User: The target is the putative pre-16S rRNA nuclease from Gammaproteobacteria. Nothing here was tested at the bench: the structures and every effect on binding are a model's predictions.
Target sequence: MNNYFLLGIDYGQKKSGLAIGQSITKSCRPLKIIYNNLLDEIEATVLEWDIKIIIIGYPEYKKEGKIQKKIKLLSEEIKTRINNQIKIILHNEALTSEMAKSKFKEMRNKGLTKKKLSDYDDISASIILQSWVNENIID
Starting nanobody, the first template: DVQLQASGGGSVQAGGSLRLSCVASQNLSSDFVLGWYRQVPGSQRERVALILYDMISYAGSVEGRFTISRDNAKNSIYLQMNNLKPEDSAVYYCRAHGGKTYWGQGTQVTVSS

This is the structural model for those sequences.
Amino acid sequence: MNNYFLLGIDYGQKKSGLAIGQSITKSCRPLKIIYNNLLDEIEATVLEWDIKIIIIGYPEYKKEGKIQKKIKLLSEEIKTRINNQIKIILHNEALTSEMAKSKFKEMRNKGLTKKKLSDYDDISASIILQSWVNENIID
Amino acid sequence: DVQLQASGGGSVQAGGSLRLSCVASQNLSSDFVLGWYRQVPGSQRERVALILYDMISYAGSVEGRFTISRDNAKNSIYLQMNNLKPEDSAVYYCRAHGGKTYWGQGTQVTVSS
Repeated sequence: MNNYFLLGIDYGQKKSGLAIGQSITKSCRPLKIIYNNLLDEIEATVLEWDIKIIIIGYPEYKKEGKIQKKIKLLSEEIKTRINNQIKIILHNEALTSEMAKSKFKEMRNKGLTKKKLSDYDDISASIILQSWVNENIID
Repeated sequence: DVQLQASGGGSVQAGGSLRLSCVASQNLSSDFVLGWYRQVPGSQRERVALILYDMISYAGSVEGRFTISRDNAKNSIYLQMNNLKPEDSAVYYCRAHGGKTYWGQGTQVTVSS
């Protein structure tokens, strides 16, 4: 069995979401929302969970915009600061606010989170990460 | 604020077992990262085990010998330590992280040859 942990990132200019995934169970869970010092928080999470793969959500439009450039810059900063050998994948996915809202409501009803209704970024990160895991960790 | 109280430490011969307990002053939702750390004087605290929802991670040095668990009804986190070795001797701290980080005061584990 090859048990390792993955980090999902939903990058935003004002705040970003982090999620943790586990290869052996294929389970992905929201971790936290980051308002400041994103690179520091990513580094801390990578070290604490011994993260092997980072999946960053990447919106694909015909024309590369400001957000895509910032995501590519973040990827390079992670490699430079933390580990040049860490595997970073930009995962093209469509996220809807309705998917994040539905997941949040489910988690709150089960007592799994005390977060406010307006804070979905870590849930969005878990949806991004789950999408990649489902496509790429099939066995 | 969350207060954590760790207990269950003591002295034991190598190969023995101990069970550590940590009681939180209030309910902790599954989105808290809960865990055990240990510290030998002169060294930094090191991660022993973490639990987040259904995900559990162990330090390589304890995997297969230690088991972390939680009991939400009792607001408690446990660390079952089997096949203890002298290098497991340390002060053990429980930790809860959910926006802020909370530490227990620690409990001493001493394993003799």
Would the nanobody bind better or worse after a mutation to tryptophan in place of Leu50, in CDR2?

Expert: Worse, and by a wide margin, according to the prediction. Counting residues sequentially along each chain, the binder's Leu50 rests against the target's Glu48 and Trp49. With Trp50 the model no longer settles on a trustworthy placement, so there are no new contacts to interpret. A likely reason is size: tryptophan is much bulkier than leucine and may not fit the space there. The template keeps Leu50.

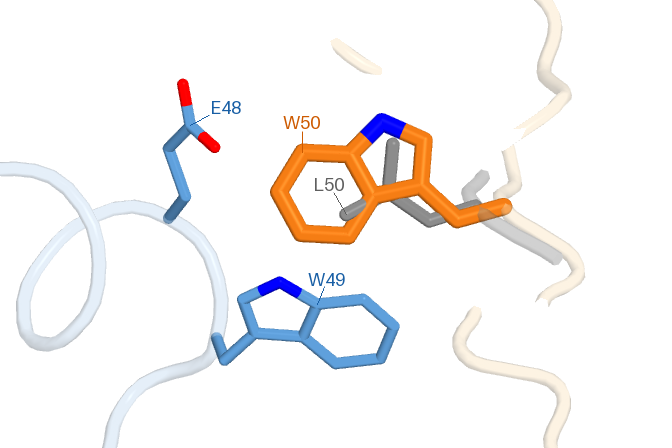
Close-up of tryptophan (orange) in place of the binder's Leu50 (gray), with target residues Glu48 and Trp49 in blue. Throughout, dashed lines are the polar contacts of just the one model drawn; the text goes by what most predictions agree on, which may be fewer bonds.

User: Next step, in CDR1. Is the variant with aspartate in place of Ser30 worse at binding the target than the template?

Expert: No, it is predicted to be about equivalent. Ser30 has no lasting contact with the target, and neither does Asp30. The only differences are nearby, where the binder's Met55 picks up the target's Ser27 and lets go of Gln22. Adding a negative charge at a position that doesn't touch the target probably changes little. The template is unchanged.

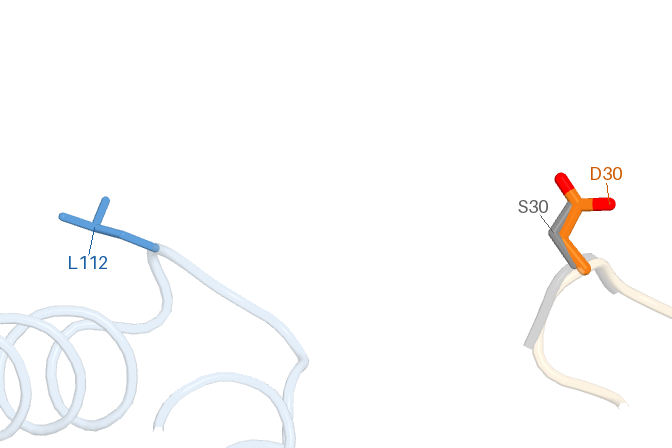
Close-up of aspartate in place of the binder's Ser30, with target residue Leu112.

User: Suppose phenylalanine were present in place of Ser57, at the far end of CDR2. Would this nanobody become a poorer binder of the target?

Expert: Yes, a poorer one, by the model's estimate. Ser57 sits against the target's Phe5 and Trp49, and Phe57 meets the same two residues. The binder's Arg47 even gains a side-chain hydrogen bond to the backbone of the target's Leu47. The list of contacts therefore doesn't account for the loss. One possibility is that the much larger ring is harder to accommodate than the small serine. Ser57 stays in the template.

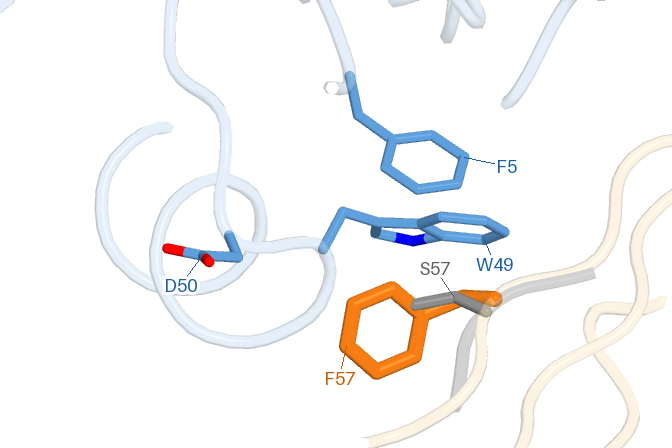
Close-up of phenylalanine in place of the binder's Ser57, with target residues Phe5, Trp49 and Asp50.

User: Now two mutations together: glycine in place of Ser29 in CDR1, and tryptophan in place of Ile56 in CDR2. Predict the direction in which the pair shifts affinity for the target.

Expert: Downward; affinity likely drops. Position 29 has no steady contact with the target before or after. Ile56 only grazes the target's Phe5 and Gln22, whereas Trp56 lies against Ile24 and Thr25 and its backbone hydrogen-bonds to Gln22. So the pair is predicted to bind worse despite gaining contacts, which the contacts themselves can't explain. Nor can this step say which mutation is responsible. Neither is carried forward.

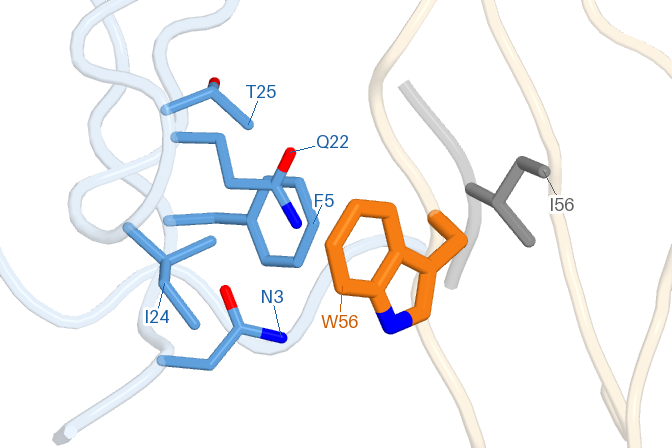
Close-up of tryptophan in place of the binder's Ile56, with target residues Asn3, Phe5, Gln22, Ile24 and Thr25.

User: Back to CDR1. Assume alanine were introduced in place of Ser30. Is binding to the target predicted to drop?

Expert: No, it's predicted to stay level. Ser30 makes no steady contact, and Ala30 does little more than brush the target's Leu112. Alanine's tiny side chain probably offers too little surface to matter. Together with the aspartate result, this suggests that position 30 tolerates change without contributing much. The template keeps Ser30.

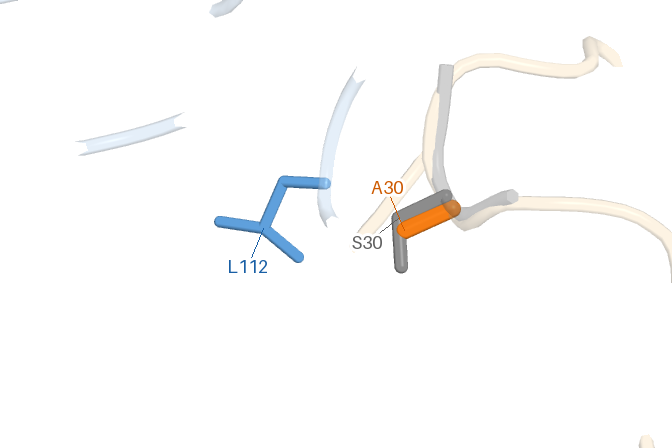
Close-up of alanine in place of the binder's Ser30, with target residue Leu112.

User: Quick question on another pair: threonine in place of Val33 in CDR1, plus lysine in place of Gly98 in CDR3. Does it make the nanobody bind the target better?

Expert: Yes, predicted binding goes up, and both mutations enter the template. The contacts don't show why. Val33 sits against the target's Trp49, while Thr33 only skims Trp49 and Leu31. Position 98 has no steady contact as glycine or as lysine. Nearby, the binder's Met55 trades the target's Gln22 for Ser27. Since the two mutations arrive together, the gain belongs to the pair and can't be assigned to either one.

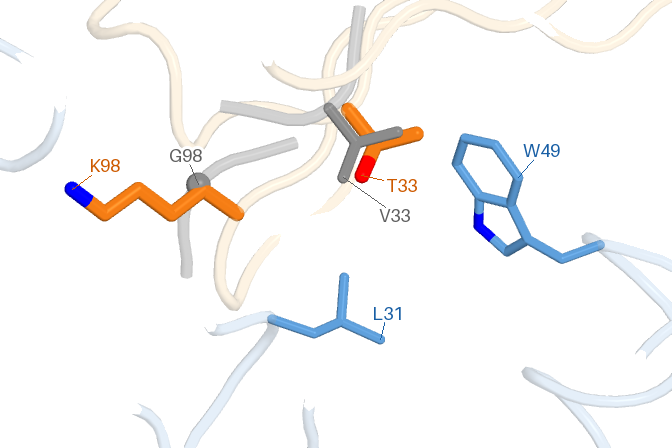
Close-up of threonine in place of Val33 and lysine in place of Gly98 on the binder, with target residues Leu31 and Trp49.

User: With Thr33 and Lys98 now in the template, would the nanobody bind better or worse after glycine goes in place of Ser29, this time alone?

Expert: Neither; it should be similar. Position 29 again has no steady contact with the target in either form, so a neutral prediction makes sense. It also helps with the earlier pair of Gly29 and Trp56: if Gly29 alone costs nothing, suspicion falls on Trp56. Some doubt remains, because the template has changed in between. Ser29 stays.

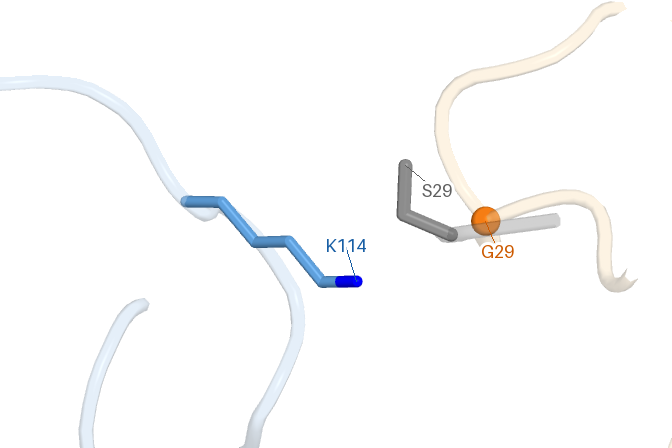
Close-up of glycine in place of the binder's Ser29, with target residue Lys114.

User: Is the variant with isoleucine in place of Asp54, in CDR2, worse at binding the target than the template?

Expert: Yes, it is predicted to be worse. Asp54 forms a salt bridge with the target's Arg29 and a hydrogen bond with Ser27. Ile54 has no steady contact with the target at all, and the binder's Met55 also loses its touch on Cys28. The probable reason is charge: isoleucine cannot pair with a positive arginine as aspartate does. Asp54 stays in the template.

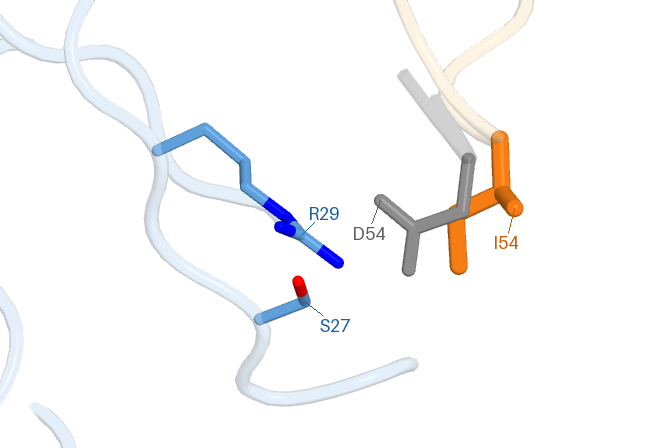
Close-up of isoleucine in place of the binder's Asp54, with target residues Ser27 and Arg29.

User: Suppose two CDR2 mutations were present, valine in place of Leu52 and tyrosine in place of Ile56. Would this nanobody become a poorer binder of the target?

Expert: Yes, a much poorer one, the model predicts. In the template, Leu52 lies against the target's Trp49 and Ile56 barely reaches Phe5 and Gln22. With both changed, the model has no reliable placement for either new side chain, so the cause can't be read from contacts. The two mutations can't be separated here either. The template keeps Leu52 and Ile56.

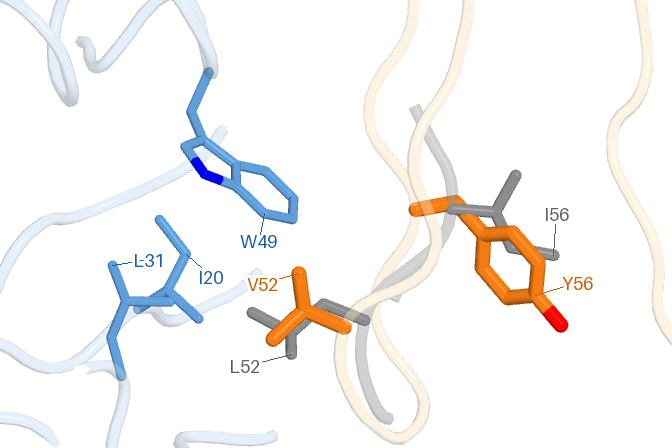
Close-up of valine in place of Leu52 and tyrosine in place of Ile56 on the binder, with target residues Ile20, Leu31 and Trp49.

User: Another CDR2 pair: aspartate in place of Leu52 and leucine in place of Tyr53. Predict the direction in which it shifts affinity for the target.

Expert: Sharply downward; affinity likely drops a great deal. Leu52 covers part of the target's Trp49. Tyr53 touches Arg29 and Leu112, and its side chain hydrogen-bonds to the backbone of Pro30. Once both are replaced, the model can't place the new residues with confidence. Putting a charged aspartate where leucine met an aromatic ring may be part of the problem, but the pair doesn't isolate it. Neither mutation is kept.

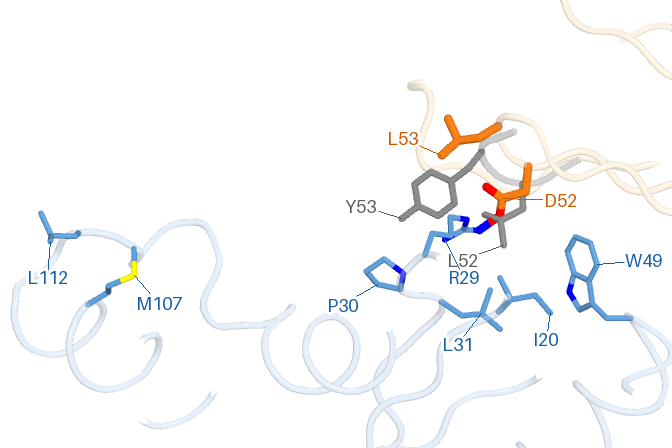
Close-up of aspartate in place of Leu52 and leucine in place of Tyr53 on the binder, with target residues Ile20, Arg29, Pro30, Leu31, Trp49, Met107 and Leu112.

User: Assume valine were introduced in place of Met55, also in CDR2. Is binding to the target predicted to drop?

Expert: No, it's predicted to stay level. That is notable, because Met55 reaches widely over the target, touching Phe5, Ile20, Gly21, Ser27, Cys28, Arg29 and Trp49, while Val55 keeps only Phe5 and Arg29. The binder's Leu52 gains contact with Leu31, which may offset part of the loss. Valine is shorter than methionine but still greasy, so it plausibly suits the same surface. The template keeps Met55.

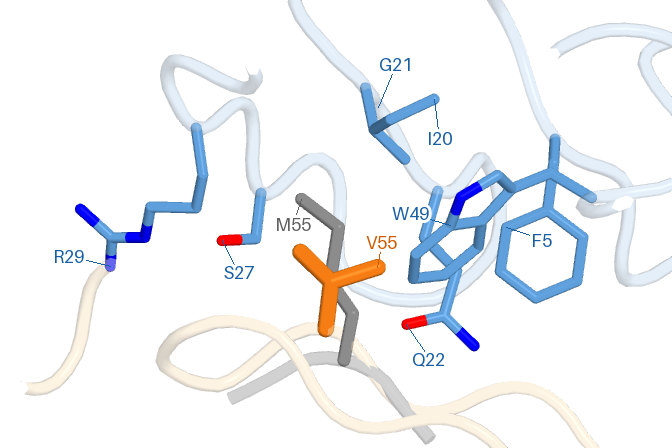
Close-up of valine in place of the binder's Met55, with target residues Phe5, Ile20, Gly21, Gln22, Ser27, Arg29 and Trp49.

User: Quick question: does histidine in place of Leu52 make the nanobody bind the target better?

Expert: Yes, predicted binding goes up, and His52 joins the template. Leu52 touches only the target's Trp49. His52 keeps that contact, adds Leu31, and its side chain hydrogen-bonds to the backbone of Pro30. Histidine likely works because it is both aromatic and polar, so it can lie against Trp49 and still form a hydrogen bond, which leucine's side chain cannot.

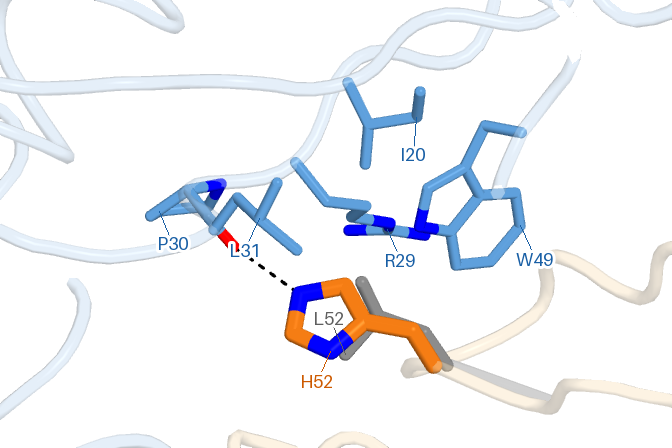
Close-up of histidine in place of the binder's Leu52, with target residues Ile20, Arg29, Pro30, Leu31 and Trp49.

User: With His52 in the template, would the nanobody bind better or worse after isoleucine goes in place of Met55?

Expert: Better, by the model's prediction, and Ile55 is carried forward. Met55 touches Ile20, Gly21, Gln22, Ser27, Cys28, Arg29 and Trp49 on the target. Ile55 holds most of these, giving up Gln22 and Cys28 and gaining Phe5. A plausible reason is that isoleucine is stiffer than methionine and gives up less freedom on binding, while staying greasy and large enough to cover this patch.

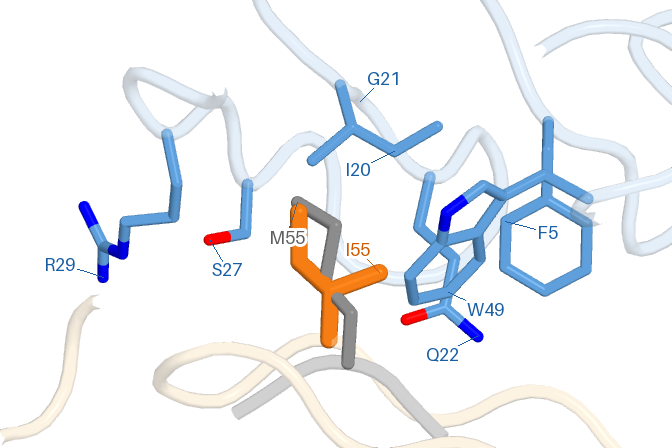
Close-up of isoleucine in place of the binder's Met55, with target residues Phe5, Ile20, Gly21, Gln22, Ser27, Arg29 and Trp49.

User: Is the variant with glutamate in place of Asp54 worse at binding the target than the template?

Expert: No, it is predicted to be equivalent. Glu54 keeps both the salt bridge with the target's Arg29 and the hydrogen bond with Ser27, and it lies against both residues too. The binder's Ile55 loses Gly21. Both acids carry the negative charge that isoleucine lacked at this position, which probably explains why this swap is tolerated. The template keeps Asp54.

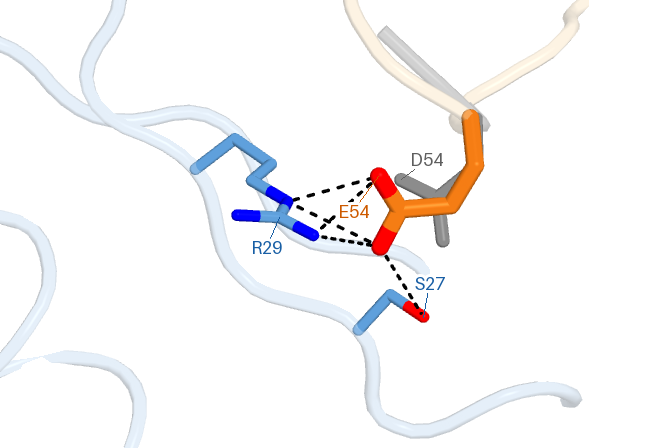
Close-up of glutamate in place of the binder's Asp54, with target residues Ser27 and Arg29.

User: Suppose phenylalanine were present in place of Tyr53. Would this nanobody become a poorer binder of the target?

Expert: No, about as good as before, the model suggests. Tyr53 now touches the target's Arg29, Pro30, Met107 and Leu112. Phe53 keeps Arg29 and Pro30 but loses the other two, while the binder's Arg47 gains contact with Glu48. The aromatic ring, common to both residues, seems to matter more than tyrosine's hydroxyl. Tyr53 stays.

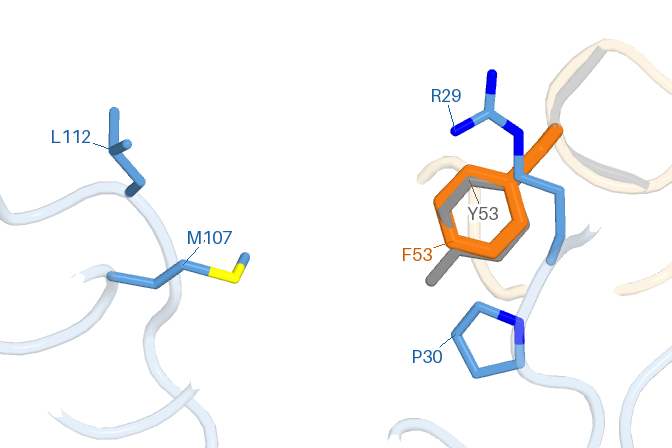
Close-up of phenylalanine in place of the binder's Tyr53, with target residues Arg29, Pro30, Met107 and Leu112.

User: Back to position 50. Predict the direction in which serine in place of Leu50 shifts affinity for the target.

Expert: Downward; affinity likely drops. Leu50 lies against the target's Glu48 and Trp49. Ser50 still touches Trp49 and hydrogen-bonds to Glu48, and the binder's Arg47 also gains contact with Glu48, but the binder's Tyr37 loses its own hydrogen bond to that residue. Serine is small and polar, so it probably covers Trp49 less well than leucine does. Leu50 stays in the template.

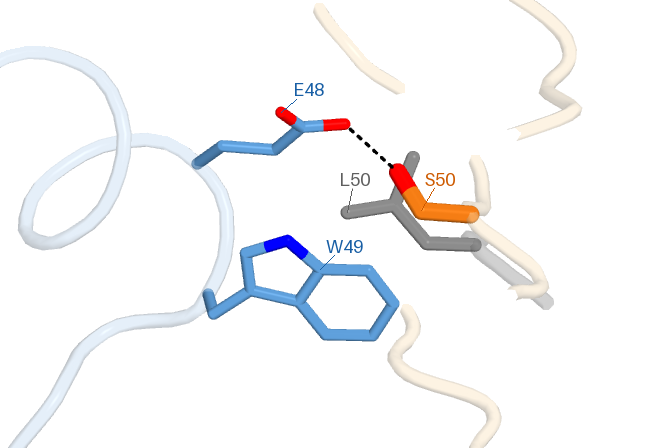
Close-up of serine in place of the binder's Leu50, with target residues Glu48 and Trp49.

User: Which design is best overall, and how does it compare with the start?

Expert: The best is the template as it now stands, with Thr33, His52, Ile55 and Lys98. It is predicted to bind far better than the starting nanobody.
Final sequence: DVQLQASGGGSVQAGGSLRLSCVASQNLSSDFTLGWYRQVPGSQRERVALIHYDIISYAGSVEGRFTISRDNAKNSIYLQMNNLKPEDSAVYYCRAHKGKTYWGQGTQVTVSS

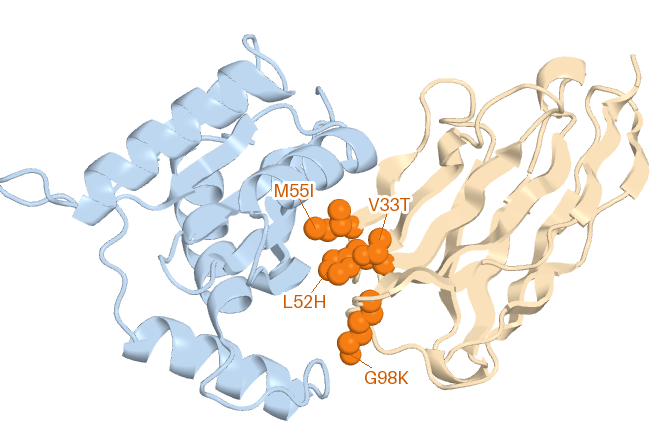
The whole final complex, with the target in pale blue, the binder in pale orange, and the side chains that differ from the start as orange spheres.

User: So what does this target want from a binder?

Expert: The predictions favor a CDR2 that covers the target's Trp49 and the greasy patch around Phe5 and Ile20, and that also pairs with Arg29.

Position 50 favors leucine: tryptophan is predicted to be far worse and serine worse. Position 52 favors histidine, which combines a ring with a hydrogen bond. Valine and aspartate there appear only in pairs that fare very badly, so their own share is unknown. Position 53 accepts tyrosine or phenylalanine; leucine was seen only in one of those pairs. Position 54 needs an acid facing Arg29, and either aspartate or glutamate serves. Position 55 wants a greasy side chain: isoleucine is predicted to improve on methionine, while valine, tried before His52 was in place, only matches it. Position 57 is better left as a small serine than filled with phenylalanine.

At position 56, large aromatic residues look risky, though both were tried only alongside another mutation. Positions 29 and 30 have little effect. Thr33 and Lys98 are worth keeping as a pair, with the reason for their benefit unresolved.

Finally, the binder's Tyr37, Arg47 and Arg95 all engage the target's Glu48 in the final model, with Arg95 forming a salt bridge. None of the three was varied, so keeping them is a sensible inference from their contacts, not something these steps show.